# Sequence changes in an antibody designed against a YcfA-like protein

A glutamate on a surface loop stood out in this site on the target, a YcfA-like protein from Nocardiaceae, offering its charged side chain to an antibody Fv. All structures and binding effects described here were predicted by computation, and none was measured experimentally.

Target sequence: MGASWPAVNIEKLLRILTHHCGEPTRIRGSHHYFRSPYNNRQVLLAMHNKEMWGPHVRKLLVAGLGLSEEEARREVSR

Starting antibody: VH: EVQLVESGGGLVQPGGSLRLSCAASGFDLRLYFMHWVRQAPGKGLEWVASIYAYIDNTYYADSVKGRFTISADTSKNTAYLQMNSLRAEDTAVYYCARFPNPNNTDNNRSYWGQGTLVTVSS VL: DIQMTQSPSSLSASVGDRVTITCRASQSIYNALAWYQQKPGKAPKLLIYSASNLQSGVPSRFSGSRSGTDFTLTISSLQPEDFATYYCQQLHPSSVTFGEGTKVEIK

The predicted pose of the binder on its target:
Amino acid sequence: MGASWPAVNIEKLLRILTHHCGEPTRIRGSHHYFRSPYNNRQVLLAMHNKEMWGPHVRKLLVAGLGLSEEEARREVSR
Amino acid sequence: EVQLVESGGGLVQPGGSLRLSCAASGFDLRLYFMHWVRQAPGKGLEWVASIYAYIDNTYYADSVKGRFTISADTSKNTAYLQMNSLRAEDTAVYYCARFPNPNNTDNNRSYWGQGTLVTVSS
Amino acid sequence: DIQMTQSPSSLSASVGDRVTITCRASQSIYNALAWYQQKPGKAPKLLIYSASNLQSGVPSRFSGSRSGTDFTLTISSLQPEDFATYYCQQLHPSSVTFGEGTKVEIK
């Protein structure tokens, strides 16, 4: 599991996803849909809350977007 | 029906400033990355700057960082390039453009304006 | 930063020739590459997006392919209107890089 994951501001996650995927393929209310270039999966970011809980950040960036754990930690530290 | 129209080019002395405009029609500029690309006489294409106005993300080539500012006025569906501290090597035709996104099948076209000439000369 | 190395810088060819132009990316960009044609005094025109997808309205004599970080534009039988300069473009949404161009001239 490694070191814990920090909570991350939701707008920062939007910027990270936009950086890797480009513009959302669809926006419906607070739901922002992307397609990952790394695994061709749909990635959903719901912009309801101000921050995302650390374990969910890990799941979004590693399992969802397809970054390595090291890449994902670099993205959130920037 | 999509159109991009640049304006604002001209002759300027080194150290001077110029603001370019890119009027977009046929799509909502806020929803796509918009780019400025320049081409010096007889040279290749050089990307200059990008903006994704939805979240105000901006990106710059190293050659222009600190001197150029890309911005957008979404109410006018227009992007801008403010160019300060101009140098002779900035002489080029400046294009605004929208590029395809391989991760978005609804964004698979490229659109370019006609270009506007910027000449930086004493 | 991703560098795009395009070759050759120029070539001479006759109508009917098969022409091949290459770009190499300095690191993996997957299929995020486009090919453009540019004629003097005109804005570039998109030919190929996502490495191998032919843009609507572009003749089928144009094709693109990828092998790892090597990308190829092929014109199967050169036509008079194909004499132009060609550019590859790395399509990363937040960072863009063009190859240096290939001028295709009449022999």

Residues were numbered sequentially along each chain. Initially, that glutamate, target E23, accepted hydrogen bonds from heavy-chain N101, N104 and N107 in CDR-H3. CDR-H2 lay against the target helix carrying L14, R15 and T18, while CDR-L3 met target H19 and G22. Each design was compared with the parent sequence, meaning the best one found up to that point.

1. Heavy-chain N104→E replaced a CDR-H3 asparagine that hydrogen-bonded to target E23 and rested against T25. Predicted binding was reduced, and the substitution was dropped. The glutamate found no lasting partner, and heavy-chain N101 lost its bond to the target C21 backbone, although heavy-chain N57 and Y59 gained bonds to the helix. A longer acidic side chain may have been hard to accommodate near target E23.

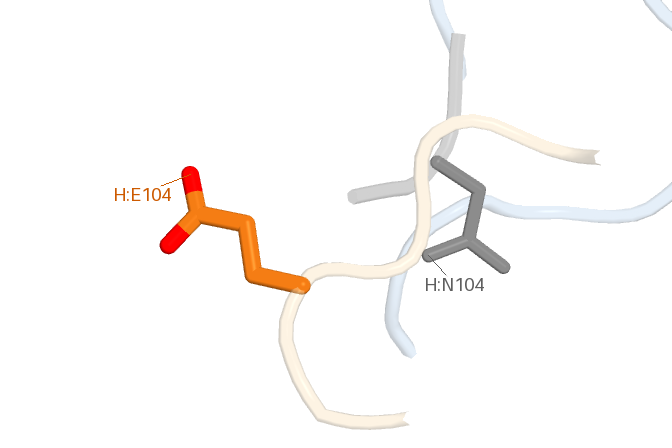
Heavy-chain N104→E, with the old binder overlaid on the new pose, the old side chain gray and the new one orange; target residues, blue in other close-ups, are too distant to appear. Only one of the repeated predictions is pictured each time, with dashes for its possible hydrogen bonds; the description keeps to bonds found in a majority of the models.

2. Heavy-chain Y52→N removed a CDR-H2 ring that lay against target T18, E23 and P24. This design was a far poorer predicted binder and was set aside. Its pose was too uncertain for contacts to be read, so the loss of aromatic packing was only a plausible explanation.

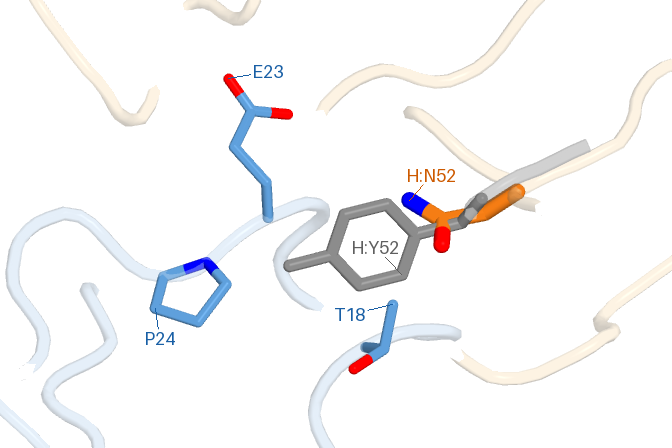
Heavy-chain Y52→N with target T18, E23 and P24.

3. Light-chain H92→F exchanged a CDR-L3 histidine that touched target H19. Computed binding went up, and this became the parent sequence. The phenylalanine settled against target P37 and Y38 instead, where the proline and tyrosine rings probably offered a good surface for a nonpolar aromatic group.

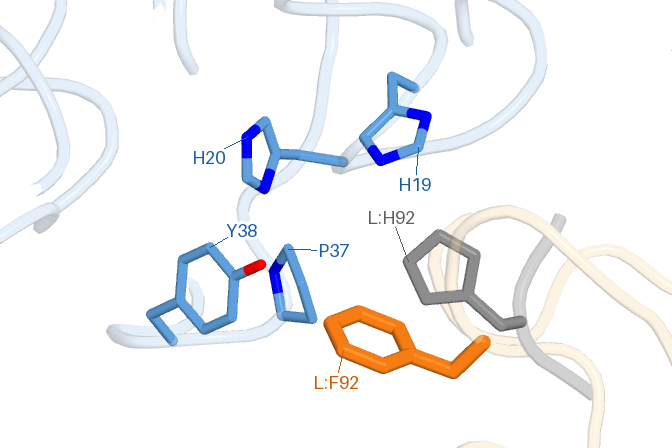
Light-chain H92→F with target H19, H20, P37 and Y38.

4. Heavy-chain N104→D altered an asparagine that, in the new parent sequence, contacted only target T25. Predicted binding was essentially unchanged, so asparagine stayed. The similarly sized aspartate preserved that contact. Charge alone therefore seemed unlikely to explain the earlier glutamate result, although the two designs had different parents.

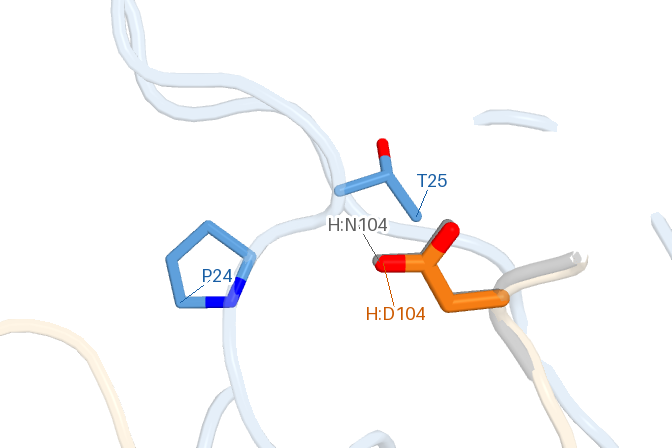
Heavy-chain N104→D beside target P24 and T25.

5. Light-chain P93→R replaced a CDR-L3 proline that now leaned on target H19. The design was expected to be a stronger binder and became the parent sequence, carrying light-chain F92 with it. Arginine lay along target H19 and H20 and hydrogen-bonded to H20 and Y38. Its reach and hydrogen-bond donors apparently let it bridge helix and loop, outweighing the lost contacts of heavy-chain Y52 with target P24 and light-chain F92 with target P37.

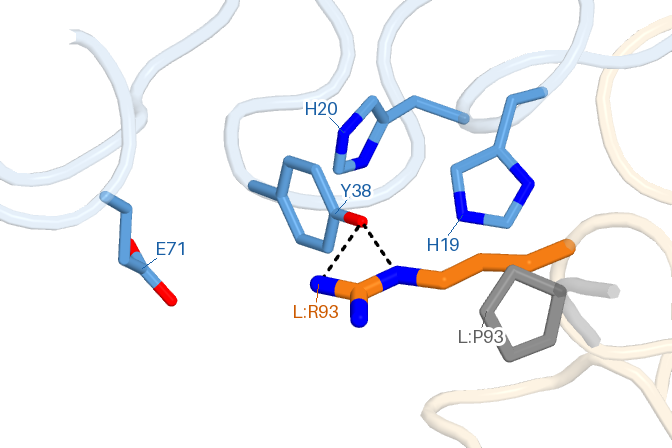
Light-chain P93→R among target H19, H20, Y38 and E71.

6. Heavy-chain Y52→N was made again in the updated parent sequence, where the tyrosine covered target T18 and E23. Computed binding went down sharply, and tyrosine was retained. Asparagine only grazed T18, and heavy-chain N101 lost hydrogen bonds to target C21 and E23, despite new contacts forming elsewhere. The ring probably both supplied packing and helped hold the target loop against CDR-H3.

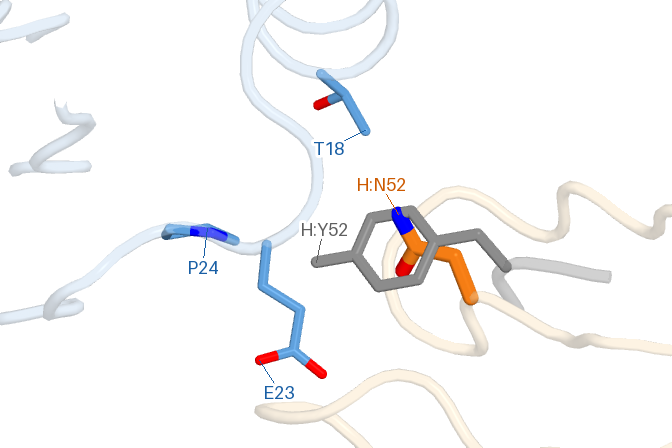
Heavy-chain Y52→N beside target T18, E23 and P24.

7. Heavy-chain Y54→N changed a CDR-H2 tyrosine that contacted target L14, I27 and H32 and hydrogen-bonded to the last. Predicted binding stayed about level, and the parent sequence was kept. Asparagine merely brushed I27, so the contacts did not explain why the loss was tolerated. A residue with extensive contacts could evidently be dispensable in the model.

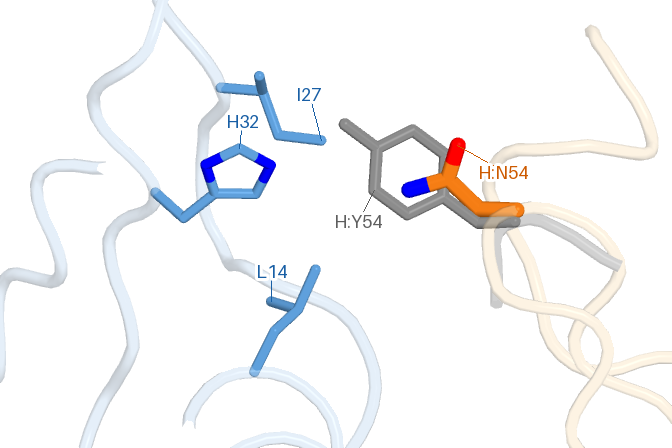
Heavy-chain Y54→N with target L14, I27 and H32.

8. Heavy-chain N103→Y enlarged a CDR-H3 residue that hydrogen-bonded to the target C21 backbone and sat against R35 and P37. The substitution was predicted to impair binding and was not kept. Tyrosine touched the same residues but lacked the hydrogen bond, suggesting that packing could not replace a well-placed amide.

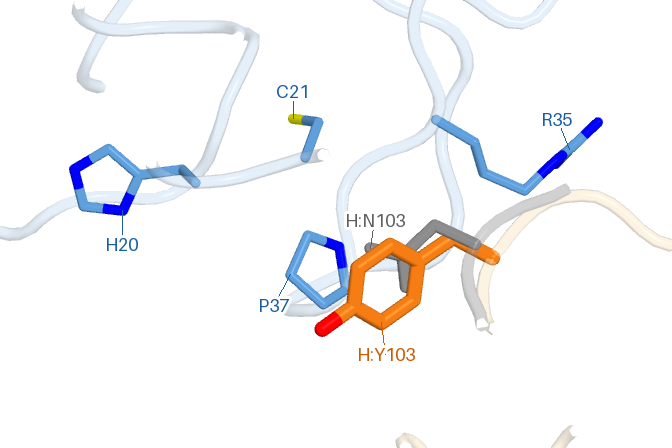
Heavy-chain N103→Y among target H20, C21, R35 and P37.

9. Heavy-chain F33→N replaced a CDR-H1 residue that lay over target T18, G22 and E23 and bonded to E23 through its backbone. Computed binding hardly moved, and the parent sequence stood. Asparagine kept the backbone bond and added a side-chain bond to E23, perhaps trading lost packing for a polar interaction of similar value.

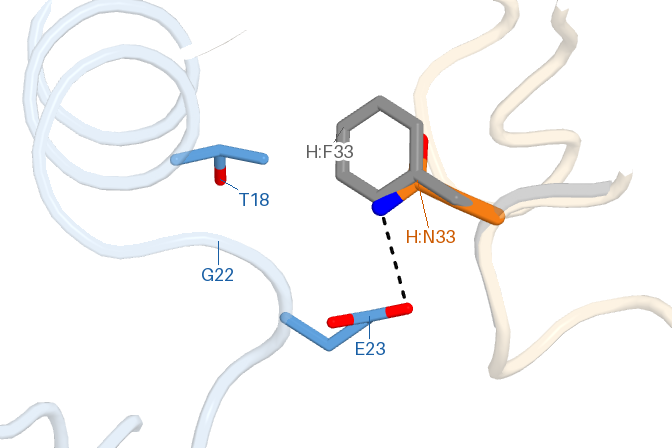
Heavy-chain F33→N with target T18, G22 and E23.

10. Heavy-chain N103→L put a nonpolar group of similar size in place of the amide bonded to target C21. The result was a poorer predicted binder, which was discarded. Leucine fitted against target C21, R35 and P37 without that bond. Heavy-chain F33 and N101 also lost bonds to target E23, though heavy-chain N107 gained one. Matching asparagine's approximate shape appeared insufficient.

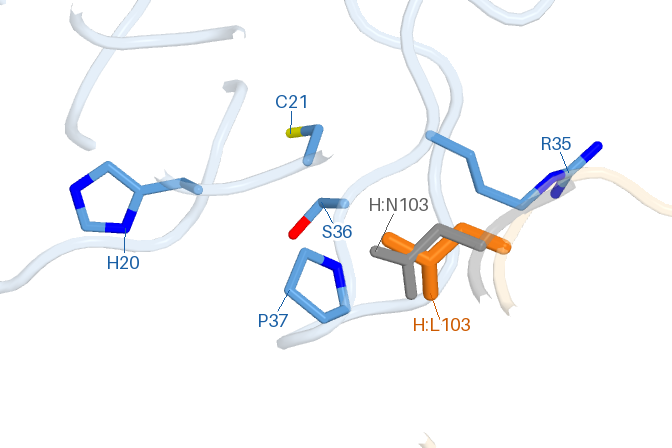
Heavy-chain N103→L with target H20, C21, R35, S36 and P37.

11. Heavy-chain N103→G removed the side chain that met target C21, R35 and P37. Predicted binding was reduced, leaving the parent sequence in place. Glycine made only glancing contact with target T25 and R35, while heavy-chain F33 and N101 lost hydrogen bonds to the target loop. The missing amide, possibly with added flexibility, may have loosened this network.

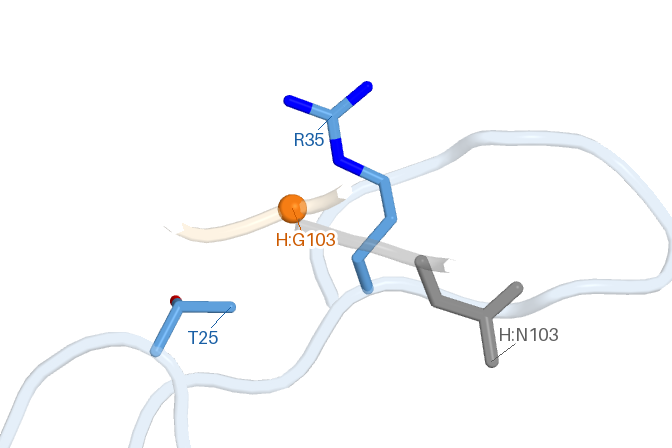
Heavy-chain N103→G near target T25 and R35, with the old binder overlaid on the new pose.

12. Heavy-chain N103→M placed a flexible, nonpolar side chain where asparagine bonded to target C21. The design was expected to be a weaker binder and was not carried forward. Methionine lay along target R35, S36 and P37. Every replacement at this position had lost the bond to the C21 backbone, making that the likeliest shared cause.

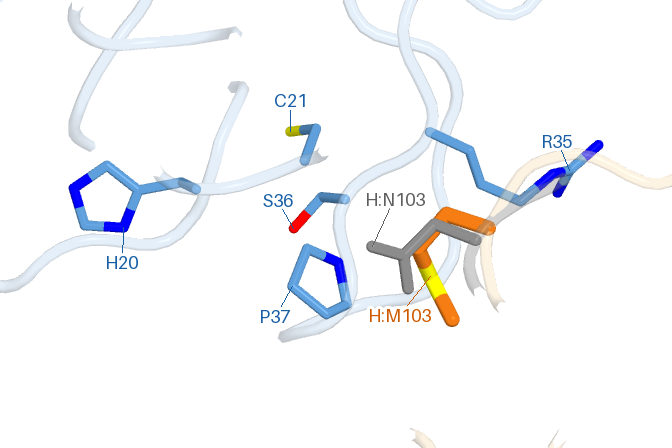
Heavy-chain N103→M with target H20, C21, R35, S36 and P37.

13. Heavy-chain T105→I altered a CDR-H3 residue with no persistent target contact. Predicted binding was practically unchanged, and threonine remained. Isoleucine did not engage the target either, so its extra nonpolar surface presumably had nothing to act on.

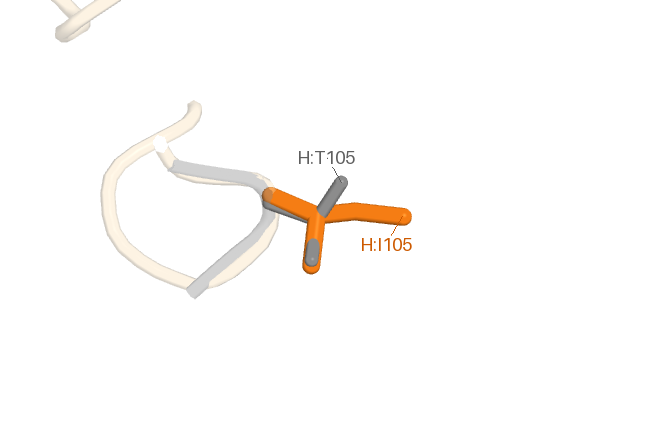
Heavy-chain T105→I, with no target residue near enough to be drawn.

14. Heavy-chain Y32→D replaced a CDR-H1 tyrosine that only skimmed target E23. Computed binding went down, and the substitution was rejected. Aspartate brought its negative charge close to that of E23, making repulsion the likely cause, even from a position that had scarcely touched the target.

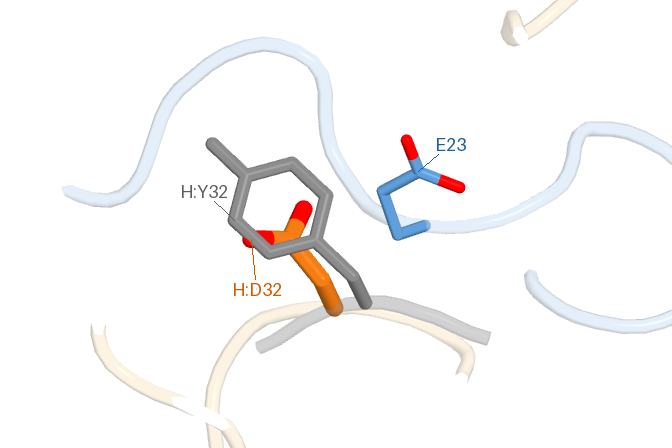
Heavy-chain Y32→D beside target E23.

15. Heavy-chain N57→D changed a CDR-H2 asparagine that hydrogen-bonded to target R15. The design was a comparable predicted binder and was not adopted. Aspartate formed a salt bridge with R15, but the cost of drawing charged groups out of water may have offset the added attraction.

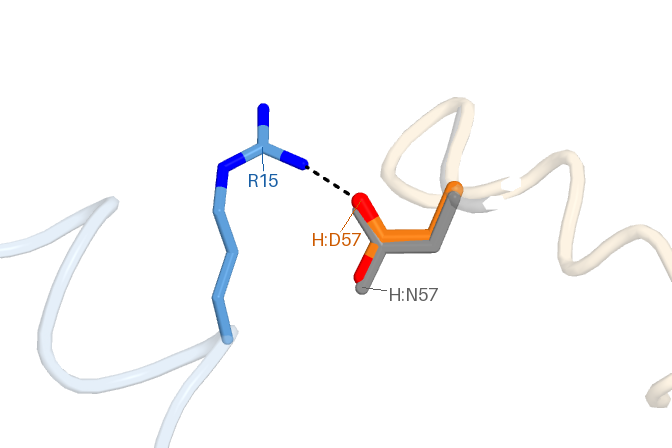
Heavy-chain N57→D beside target R15.

16. Light-chain Y30→F removed the hydroxyl from a CDR-L1 ring resting on target Y38. Predicted binding remained much the same, so the parent sequence was retained. Phenylalanine kept the contact, suggesting that the hydroxyl contributed little.

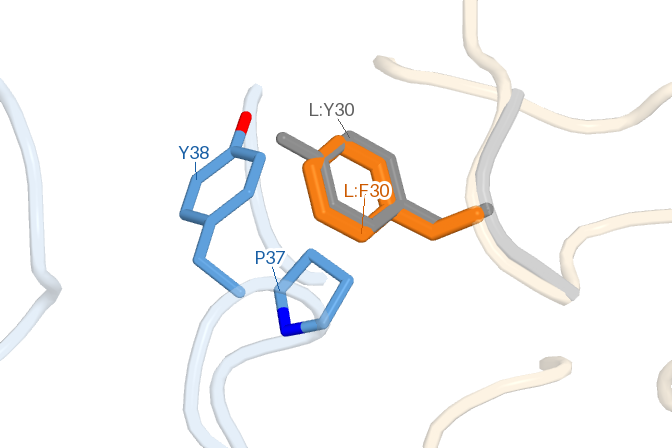
Light-chain Y30→F with target P37 and Y38.

The best overall was design 5, which combined light-chain H92→F and P93→R. It was a far better predicted binder than the starting antibody, and its interface was modelled with confidence.

Final antibody: VH: EVQLVESGGGLVQPGGSLRLSCAASGFDLRLYFMHWVRQAPGKGLEWVASIYAYIDNTYYADSVKGRFTISADTSKNTAYLQMNSLRAEDTAVYYCARFPNPNNTDNNRSYWGQGTLVTVSS VL: DIQMTQSPSSLSASVGDRVTITCRASQSIYNALAWYQQKPGKAPKLLIYSASNLQSGVPSRFSGSRSGTDFTLTISSLQPEDFATYYCQQLFRSSVTFGEGTKVEIK

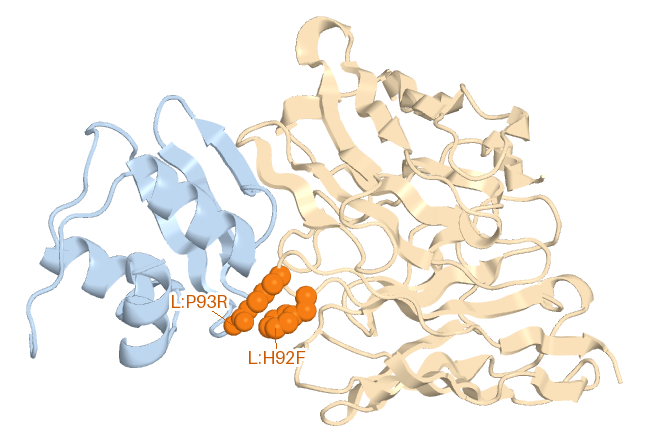
The whole final complex, with the target pale blue, the antibody pale orange, and the side chains from light-chain H92→F and P93→R as orange spheres.

Against this target, the predictions favored a nonpolar aromatic residue at light-chain 92 beside target Y38, and arginine at light-chain 93 linking target H19, H20 and Y38. They also favored keeping the ring of heavy-chain Y52 over target T18 and E23, and the amide of heavy-chain N103 bonded to the target C21 backbone. Heavy-chain I55 and N101 and light-chain S94 contributed contacts too, but were never varied.

There was latitude for asparagine at heavy-chain 33 or 54, aspartate at heavy-chain 57 or 104, isoleucine at heavy-chain 105, and phenylalanine at light-chain 30, each tried singly. The predictions argued against shrinking heavy-chain Y52 to asparagine, giving up the hydrogen bond of heavy-chain N103, placing glutamate at heavy-chain 104, or setting an acid at heavy-chain 32 next to target E23.